A tryptophan stands out at this site: a broad, flat, mostly greasy side chain on a target helix, with a second tryptophan in a nearby loop and an arginine just beyond it. What should a binder offer such a surface? The target is a transcriptional regulator of the ArsR family from Hyphomicrobiales, and the binder is a nanobody. Structures and outcomes here all come from computer prediction; nothing was measured, so take each effect on binding as a reasonable guess.

Target: MADPTRRTIFEKLAAGSMNASALREGMEISQPAMSQHLGVLRVAGLVREERRGRFVNYEVDPEGLALIAQWLAKYRAYWPARMEALKLLLKDMDQ
Starting nanobody: QVQLQESGGGLVQAGGSLRLSCAASGNIRAILAMGWYRQAPGKEREFVASILILDIIDYADSVKGRFTISRDNAKNTVYLQMNSLKPEDTAVYYCAVLVLERGRGNEPHLYWGQGTQVTVSS

Predicted starting complex, target first:
Amino acid sequence: MADPTRRTIFEKLAAGSMNASALREGMEISQPAMSQHLGVLRVAGLVREERRGRFVNYEVDPEGLALIAQWLAKYRAYWPARMEALKLLLKDMDQ
Amino acid sequence: QVQLQESGGGLVQAGGSLRLSCAASGNIRAILAMGWYRQAPGKEREFVASILILDIIDYADSVKGRFTISRDNAKNTVYLQMNSLKPEDTAVYYCAVLVLERGRGNEPHLYWGQGTQVTVSS
């Protein structure tokens, strides 16, 4: 609980789409916990599924991330410093 | 419709510790951000700590190293562990949660808790 697990998952997916097993490599996280984190990211619109037969790959959803960043900017008075961190993440995805 | 339940405030001696909790319930599709703010008498409400959906964490300079924000995703609950408390930390602490609700597309809404009093005596 004390680590940035969802940030790590998202950063791995930003580097390239992959399935849940590949995401777990190098992480000490159970398969149910990974599935829960991916679910949270998917319903928030930050990642999307790409089905290839029986396999499910995950990838970042740049449109969902941009929309959420716009809403966080609207509430900037409450989250001023967090917007800079999110903008840097979005900028890295554009490269 | 989202409800926030705050707990964990109280009176503590300087140097002591408290842990605040804020549980969100109701029509929640996703929580984009959770955070803590505080307001001392005669002062403006100020930012304390936040944790975003991507585990991006930030703290006000005045609490760095003493306060730790965390969350329990299964319970939609955010915590603030407050250590090495000082009289200057005395304030009403407010939970703030930015939520995407089911059936409202991608338009989030900001909810505030009712506040919990933290009093640090010397």
């Amino acid at each position: 609980m004390a680590d940035p697990t969802r940030r790590t998952i998202f950063e791995k997916l930003a580097a390239g789409s992959m399935n849940a097993s590949a995401l777990r490599e190098g992480m000490e996280i159970s398969q149910p916990a990974m599935s829960q984190h991916l679910g949270v990211l998917r319903v928030a619109g930050l990642v999307r599924e790409e089905r290839r037969g029986r396999f499910v790959n995950y990838e970042v959803d740049p449109e969902g991330l941009a929309l959420i960043a716009q809403w966080l900017a609207k509430y900037r008075a409450y989250w001023p410093a967090r917007m800079e961190a999110l903008k840097l993440l979005l900028k890295d995805m554009d490269q | 419709q989202v409800q926030l339940q705050e707990s964990g405030g109280g009176l503590v001696q300087a140097g002591g510790s408290l842990r605040l909790s804020c549980a969100a319930s109701g029509n929640i599709r996703a929580i984009l951000a959770m955070g803590w703010y505080r307001q001392a008498p005669g002062k403006e409400r100020e930012f304390v700590a936040s944790i975003l959906i991507l585990d991006i964490i930030d703290y006000a300079d005045s609490v760095k190293g003493r306060f730790t924000i965390s969350r329990d995703n299964a319970k939609n609950t955010v915590y603030l562990q407050m250590n090495s408390l000082k009289p200057e930390d005395t304030a009403v602490y407010y939970c703030a949660v930015l939520v995407l609700e089911r059936g409202r597309g991608n338009e989030p809404h900001l909810y505030w808790g009712q506040g919990t009093q933290v009093t640090v005596s010397s």

Numbering simply counts along each chain. The landmarks are the target's W71, W79 and R82. In the starting model, the nanobody's CDR3 lies along W71 and Y75, while its CDR2 reaches R6, F10, V40 and L46, and its D58 forms a salt bridge with R82. Each step below changes the working design, meaning the best one so far.

What happens with D58→Y + L100→W? D58, in CDR2, pairs with the target's R82; L100, in CDR3, only grazes A44.

Result: the design ranks worse, and the working design stays as it was. The model no longer settles on a trustworthy pose, so there are no new contacts to read. Both newcomers are much bulkier than what they replace, and crowding may be the problem.

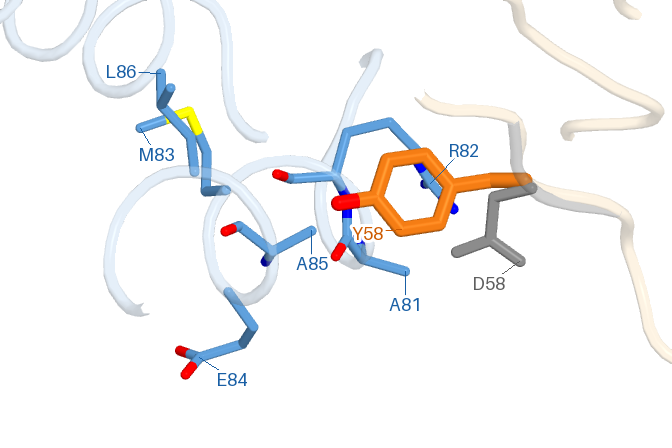
D58→Y laid onto the earlier pose, with the old side chain gray, the new one orange and target residues including R82 and A85 blue. The close-ups each come from a single predicted structure, whose polar contacts are dashed; a bond that most other predictions lack is treated as absent in the text.

Next, L52→D + I56→Q + E107→Q. In CDR2, L52 has no lasting partner and I56 brushes R7 and A85; in CDR3, E107 lies against W71. Is this a gain or a loss?

Result: it ranks better, and all three swaps are carried forward. Q56 now hydrogen-bonds to R7, while D52 and Q107 have no steady partner. Elsewhere L100 settles on A44, and N73 loses its hydrogen bond to R6. The polar Q56 probably suits R7 better than a greasy isoleucine, though the three swaps share the credit.

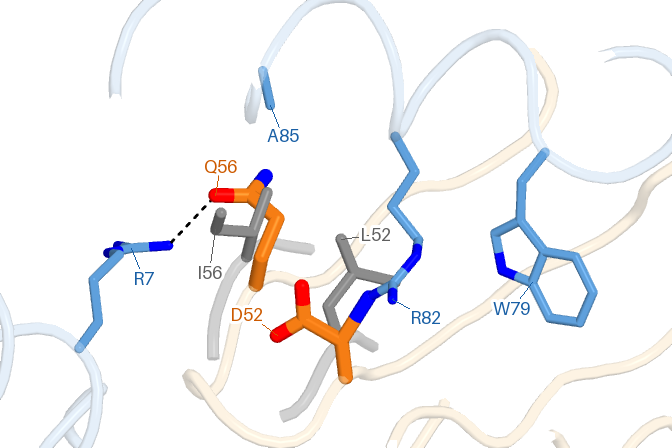
I56→Q and L52→D beside the target's R7, W79, R82 and A85.

How does the working design take R29→D + D52→E + I53→R? R29, in CDR1, lies on V43 and hydrogen-bonds to its backbone. D52 has no steady partner. I53, in CDR2, rests on V40 and L46, and its backbone hydrogen-bonds to R6.

Result: it ranks far worse, so none of the three is kept. The predicted placement becomes unreliable. One plausible cause is I53→R, which puts a charge where a greasy side chain had greasy neighbors.

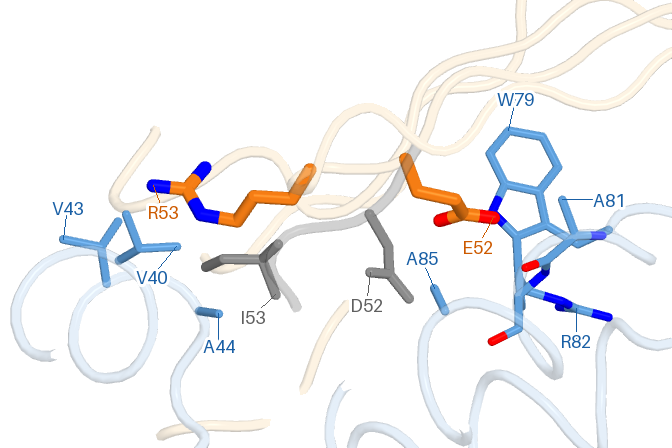
I53→R and D52→E near target residues V40, V43, W79 and R82.

Now D52→Q + L98→W. D52 still lacks a steady contact, and L98, in CDR3, rests on Y75. Would a larger aromatic ring help beside Y75?

Result: this ranks worse, and the working design is unchanged. No dependable pose comes back. Tryptophan may simply be too big for the space leucine filled, but the loss of charge at 52 can't be ruled out.

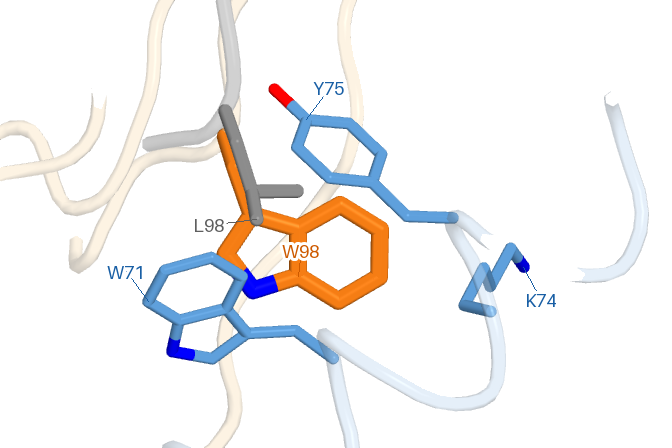
L98→W beside the target's W71, K74 and Y75.

The same two positions again, with D52→K + L98→V: a positive charge in CDR2 and a smaller greasy side chain against Y75. Better or worse?

Result: worse, and neither swap is carried forward. Again the model can't place the nanobody with confidence. Lysine has the same charge as the nearby R82, which may repel it; valine also has less surface to offer Y75.

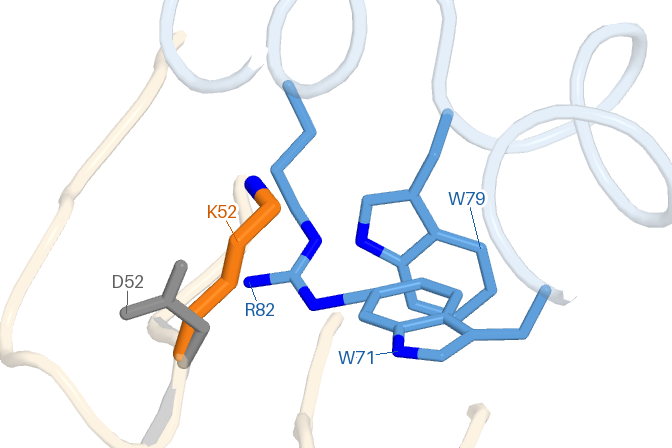
D52→K laid onto the earlier pose, near the target's W71, W79 and R82.

What if lysine at 52 comes with different partners, as S50→H + D52→K + N106→G? S50, in CDR2, touches W79; N106, in CDR3, touches L67; D52 has no steady partner.

Result: the variant ranks worse, and the working design stands. Its pose isn't reliable enough to interpret. Lysine's charge is again a suspect, but the two other swaps cloud the verdict.

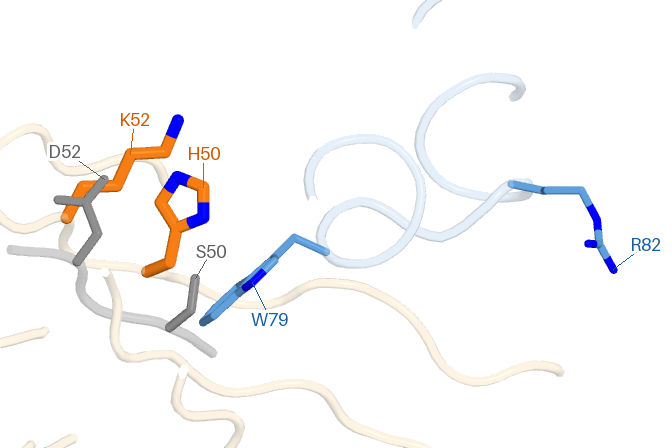
D52→K and S50→H near the target's W79 and R82.

Consider D55→Q + L98→I. D55, in CDR2, sits on P4 and hydrogen-bonds to the backbone of T5 and R6. L98 rests on Y75. How does this pair fare?

Result: it ranks better, and both swaps join the working design. Q55 keeps a hydrogen bond to the backbone of R6 and lies against that residue, while I98 now touches W71, Y75 and W79. R71 is no longer close to the like-charged R6, though L110 loses W79. The wider greasy contact at I98 is a likely help, but the step doesn't separate it from Q55.

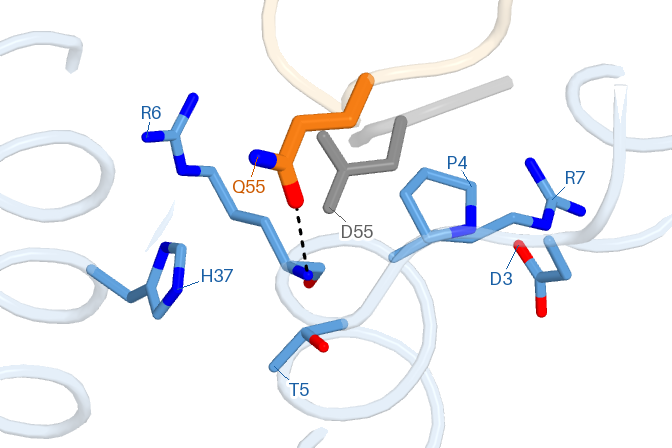
D55→Q beside target residues P4, T5, R6 and R7.

Can the working design absorb S50→V + Q56→M + I98→H? S50 touches W79, Q56 hydrogen-bonds to R7, and I98 covers W71, Y75 and W79.

Result: it ranks far worse, and nothing is kept. Yet the contacts look healthy: V50 still meets W79, M56 lies on R7, R82 and A85, and H98 keeps all three neighbors and adds a hydrogen bond to W79. The one listed loss is Q56's hydrogen bond, which hardly seems enough to explain so large a drop.

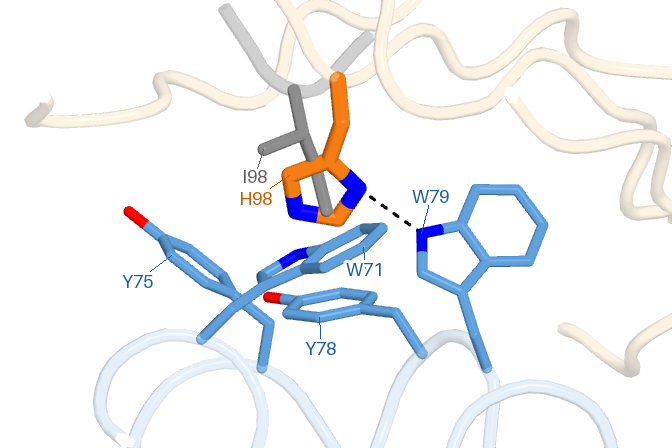
I98→H among the target's W71, Y75, Y78 and W79.

Turn to CDR1 with A30→P + A33→G. A30 sits on A44, and A33 touches both W71 and W79. What do these small changes do?

Result: the design ranks far worse, and the working design doesn't change. No firm pose survives. Proline is rigid and glycine is flexible, so the loop's shape may suffer, but the contacts can't confirm it.

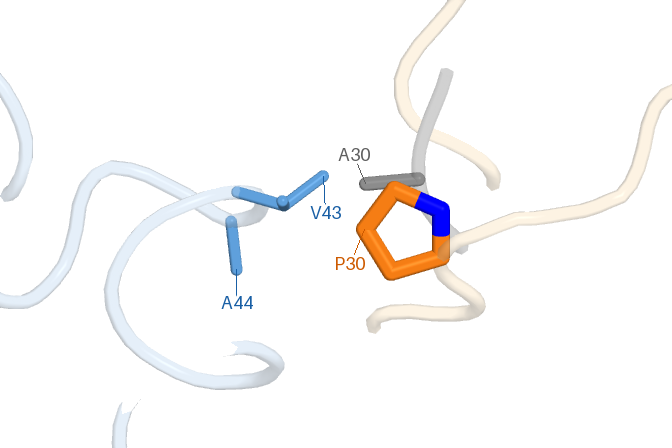
A30→P beside the target's V43 and A44.

The next step is L32→A + Q55→E + I57→V. L32, in CDR1, just reaches W71; Q55 lies on R6 and hydrogen-bonds to its backbone; I57, in CDR2, has no steady partner. Could a negative charge near R6 pay off?

Result: it ranks far worse, and all three are dropped. The model loses its confident placement. Charge alone would have favored glutamate beside R6, so the cause may lie elsewhere, perhaps in the smaller side chain at 32.

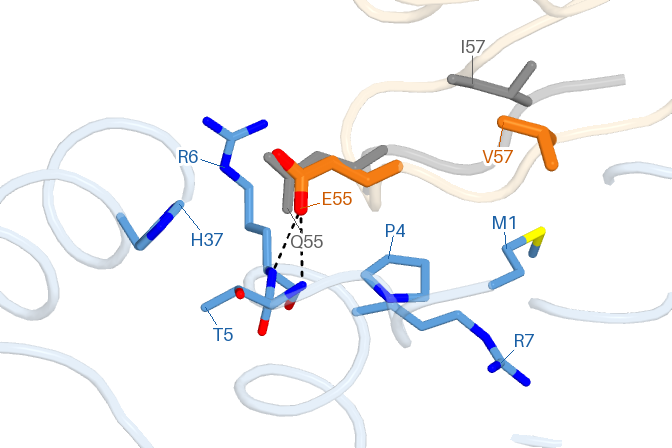
Q55→E and I57→V near target residues P4, T5, R6 and R7.

How about A33→V + Q56→E? A33 touches W71 and W79, and Q56 hydrogen-bonds to R7.

Result: this ranks far worse, leaving the working design alone. There is no dependable pose to inspect. Glutamate's charge should suit R7, so simple electrostatics doesn't explain the result.

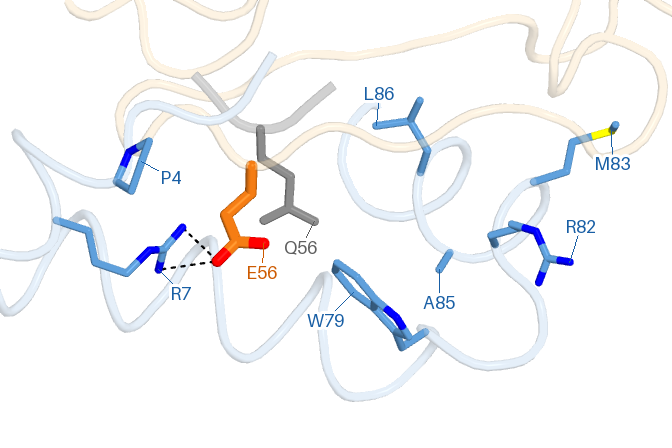
Q56→E near the target's R7, W79, R82 and A85.

Then L32→K + A96→M. L32 brushes W71, and A96, in CDR3, brushes W79. Do longer side chains find more to hold?

Result: they rank far worse, and neither stays. The predicted pose is again uncertain. A charged lysine is probably a poor stand-in for leucine near a greasy ring, though methionine may share the blame.

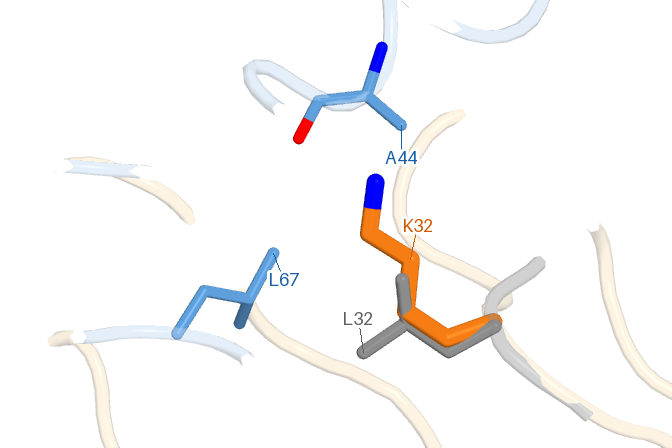
L32→K laid onto the earlier pose, near the target's A44 and L67.

What follows from Q55→K + D58→Y? Q55 lies on R6 and bonds to its backbone; D58 touches P80 and holds a salt bridge with R82.

Result: the variant ranks far worse, so Q55 and D58 remain. No trustworthy contacts emerge. Lysine near the like-charged R6 is a reasonable suspect, as is the bulk of tyrosine at 58.

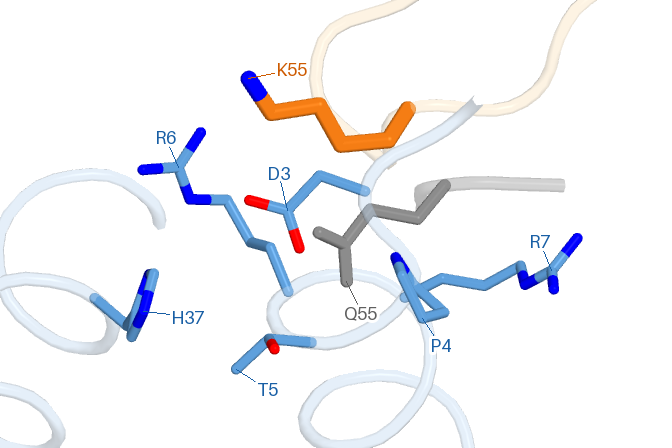
Q55→K beside target residues P4, T5, R6 and R7.

Now A33→E + L54→F. A33 touches W71 and W79. L54, in CDR2, lies on R7 and F10 and shares a backbone-to-backbone hydrogen bond with R7. What does the pair achieve?

Result: it ranks better, and both swaps are carried forward. E33 hydrogen-bonds to W71 and W79 and forms a salt bridge with R82. F54 keeps its old contacts and adds L41, L46, L86 and L89. Nearby, F47 reaches W79, S50 hydrogen-bonds to R82, and I53 meets W71. A charge matched to R82 and a larger greasy ring among leucines both make sense, but their shares can't be separated.

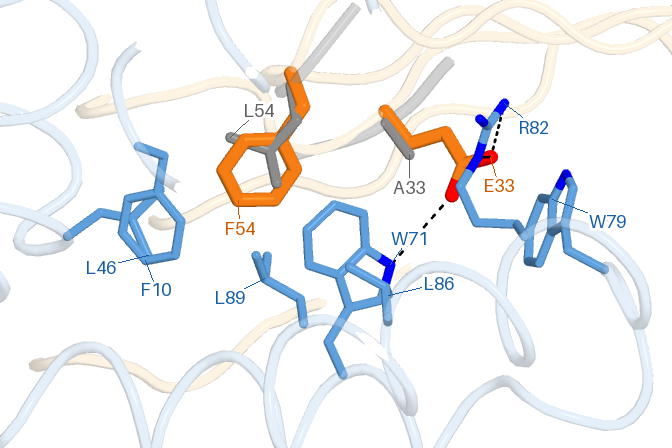
L54→F and A33→E near the target's F10, L46, W71, W79 and R82.

Does F54→V + I57→V hold up? F54 sits among R7, F10, L41, L46, L86 and L89, while I57 skims R82.

Result: it ranks far worse, and the working design is kept. The pose is no longer reliable. Valine is much smaller than phenylalanine and probably can't cover the same greasy patch.

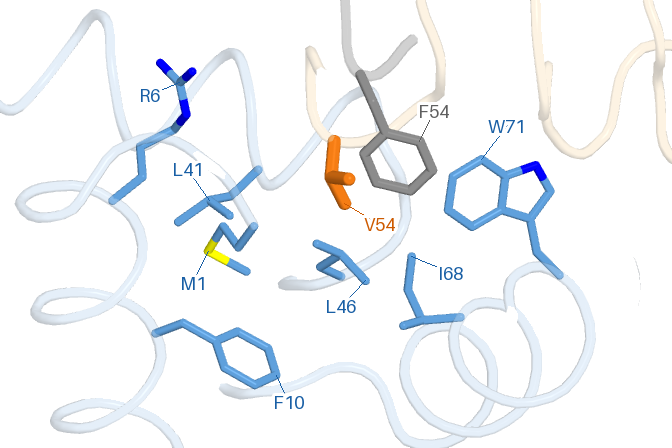
F54→V near target residues F10, L41, L46 and W71.

What about E33→D + F54→L + L110→P? E33 bridges to R82 and bonds to both tryptophans; F54 fills the leucine-lined patch; L110, in CDR3, lies on Y75 and Y78, with a backbone hydrogen bond to Y75.

Result: far worse again, and none is adopted. The model offers no firm placement. Aspartate keeps the charge but is shorter, leucine is smaller than phenylalanine, and proline has no backbone hydrogen to donate; any of these could matter.

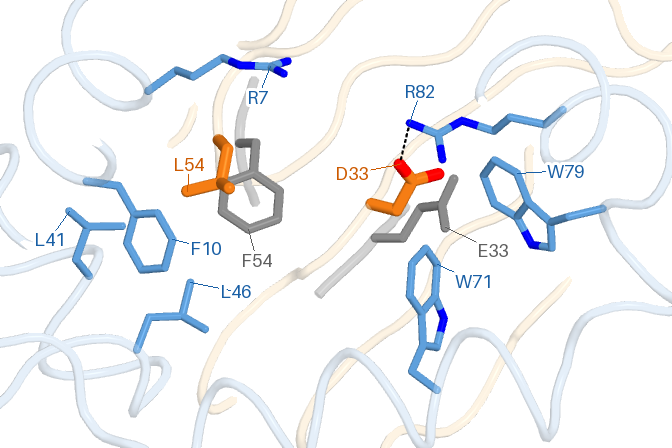
F54→L and E33→D near the target's F10, L41, W71, W79 and R82.

Try D52→E + Q107→D + P108→H. D52 now touches W71 and forms a salt bridge with R82. Q107 grazes Q70 and K74. P108, in CDR3, lies on L67, Q70 and Y75, and its backbone hydrogen-bonds to K74 and Y75.

Result: it ranks far worse, and the working design holds. E52 keeps W71 but loses the salt bridge, D107 finds no steady partner, and H108 keeps its backbone bonds while trading L67 and Q70 for K74. Q56 also loses P4 and a backbone hydrogen bond to R82. The lost charge pairing is the likeliest single cost.

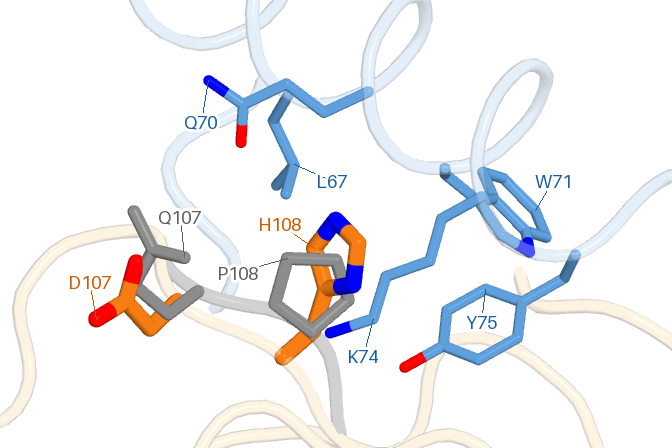
P108→H and Q107→D near the target's L67, Q70, K74 and Y75.

Finally for CDR2 and CDR3 together, I51→E + D58→P + H109→I. I51 brushes R82, D58 bridges to R82, and H109 brushes Y75. Is giving up that bridge affordable?

Result: the design ranks better, and all three swaps are kept. P58 lies on R82, I109 still skims Y75, and E51 has no steady contact. Q56 now rests on R7, but E33 lets go of W71 and Y37 of W79. With D52 and E33 still paired to R82, the charge at 58 may be expendable; the contacts don't otherwise explain the gain.

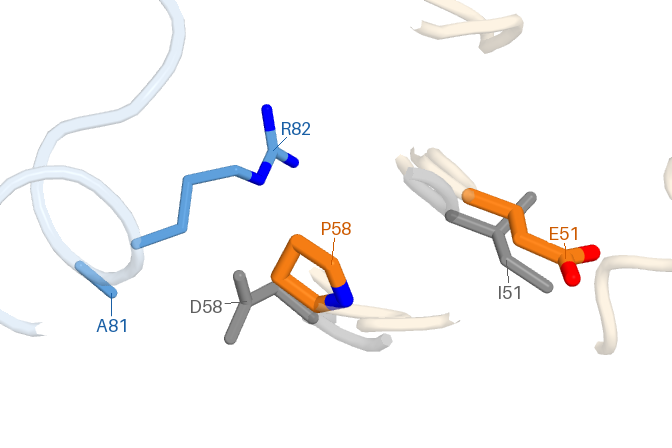
D58→P and I51→E beside the target's A81 and R82.

That last variant is the overall best, and it ranks far better than the starting design, with a confidently predicted interface.

Final nanobody: QVQLQESGGGLVQAGGSLRLSCAASGNIRAILEMGWYRQAPGKEREFVASEDIFQQIPYADSVKGRFTISRDNAKNTVYLQMNSLKPEDTAVYYCAVIVLERGRGNQPILYWGQGTQVTVSS

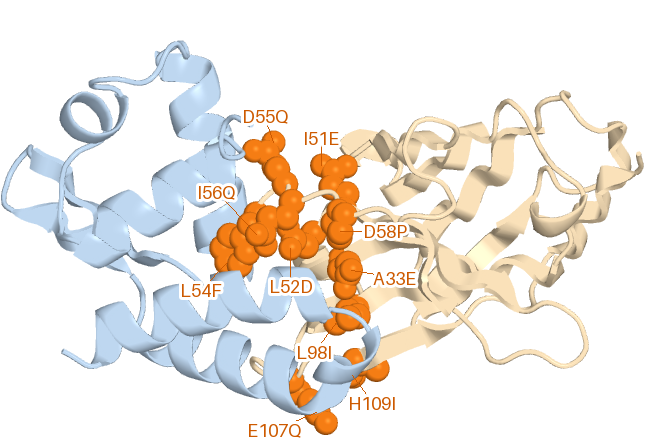
The whole final complex, with the target pale blue, the binder pale orange, and the side chains that differ from the start shown as orange spheres.

What does this target want from a binder? The predictions favor three things, with one caution: every step combined swaps, so no position is proven alone.

First, negative charge for R82. D52 and E33 both supply it in the final model. Lysine, glutamine and glutamate at 52 all came with lower ranks, as did aspartate at 33.

Second, well-sized greasy side chains. F54 fills the patch around F10, L41, L46 and L86, and its smaller replacements went with large drops. I53 covers V40, L46 and W71. I98 suits Y75 and W79, where tryptophan, valine and histidine all belonged to poorer variants. L32 rests on L67 and W71, and neither alanine nor lysine there came with a gain.

Third, uncharged polar groups near R6 and R7. Q55 bonds to the backbone of R6, and Q56 bonds to R7. Glutamate failed to help at either position, so opposite charge isn't a sufficient rule.

In CDR3, P108 and L110 are best left alone, since both hold Y75 partly through their backbones. Be wary of positive charge at 52 or 55, of bulky rings at 58, 98 or 100, and of proline at 30 or 110. Proline at 58, by contrast, is part of the best design.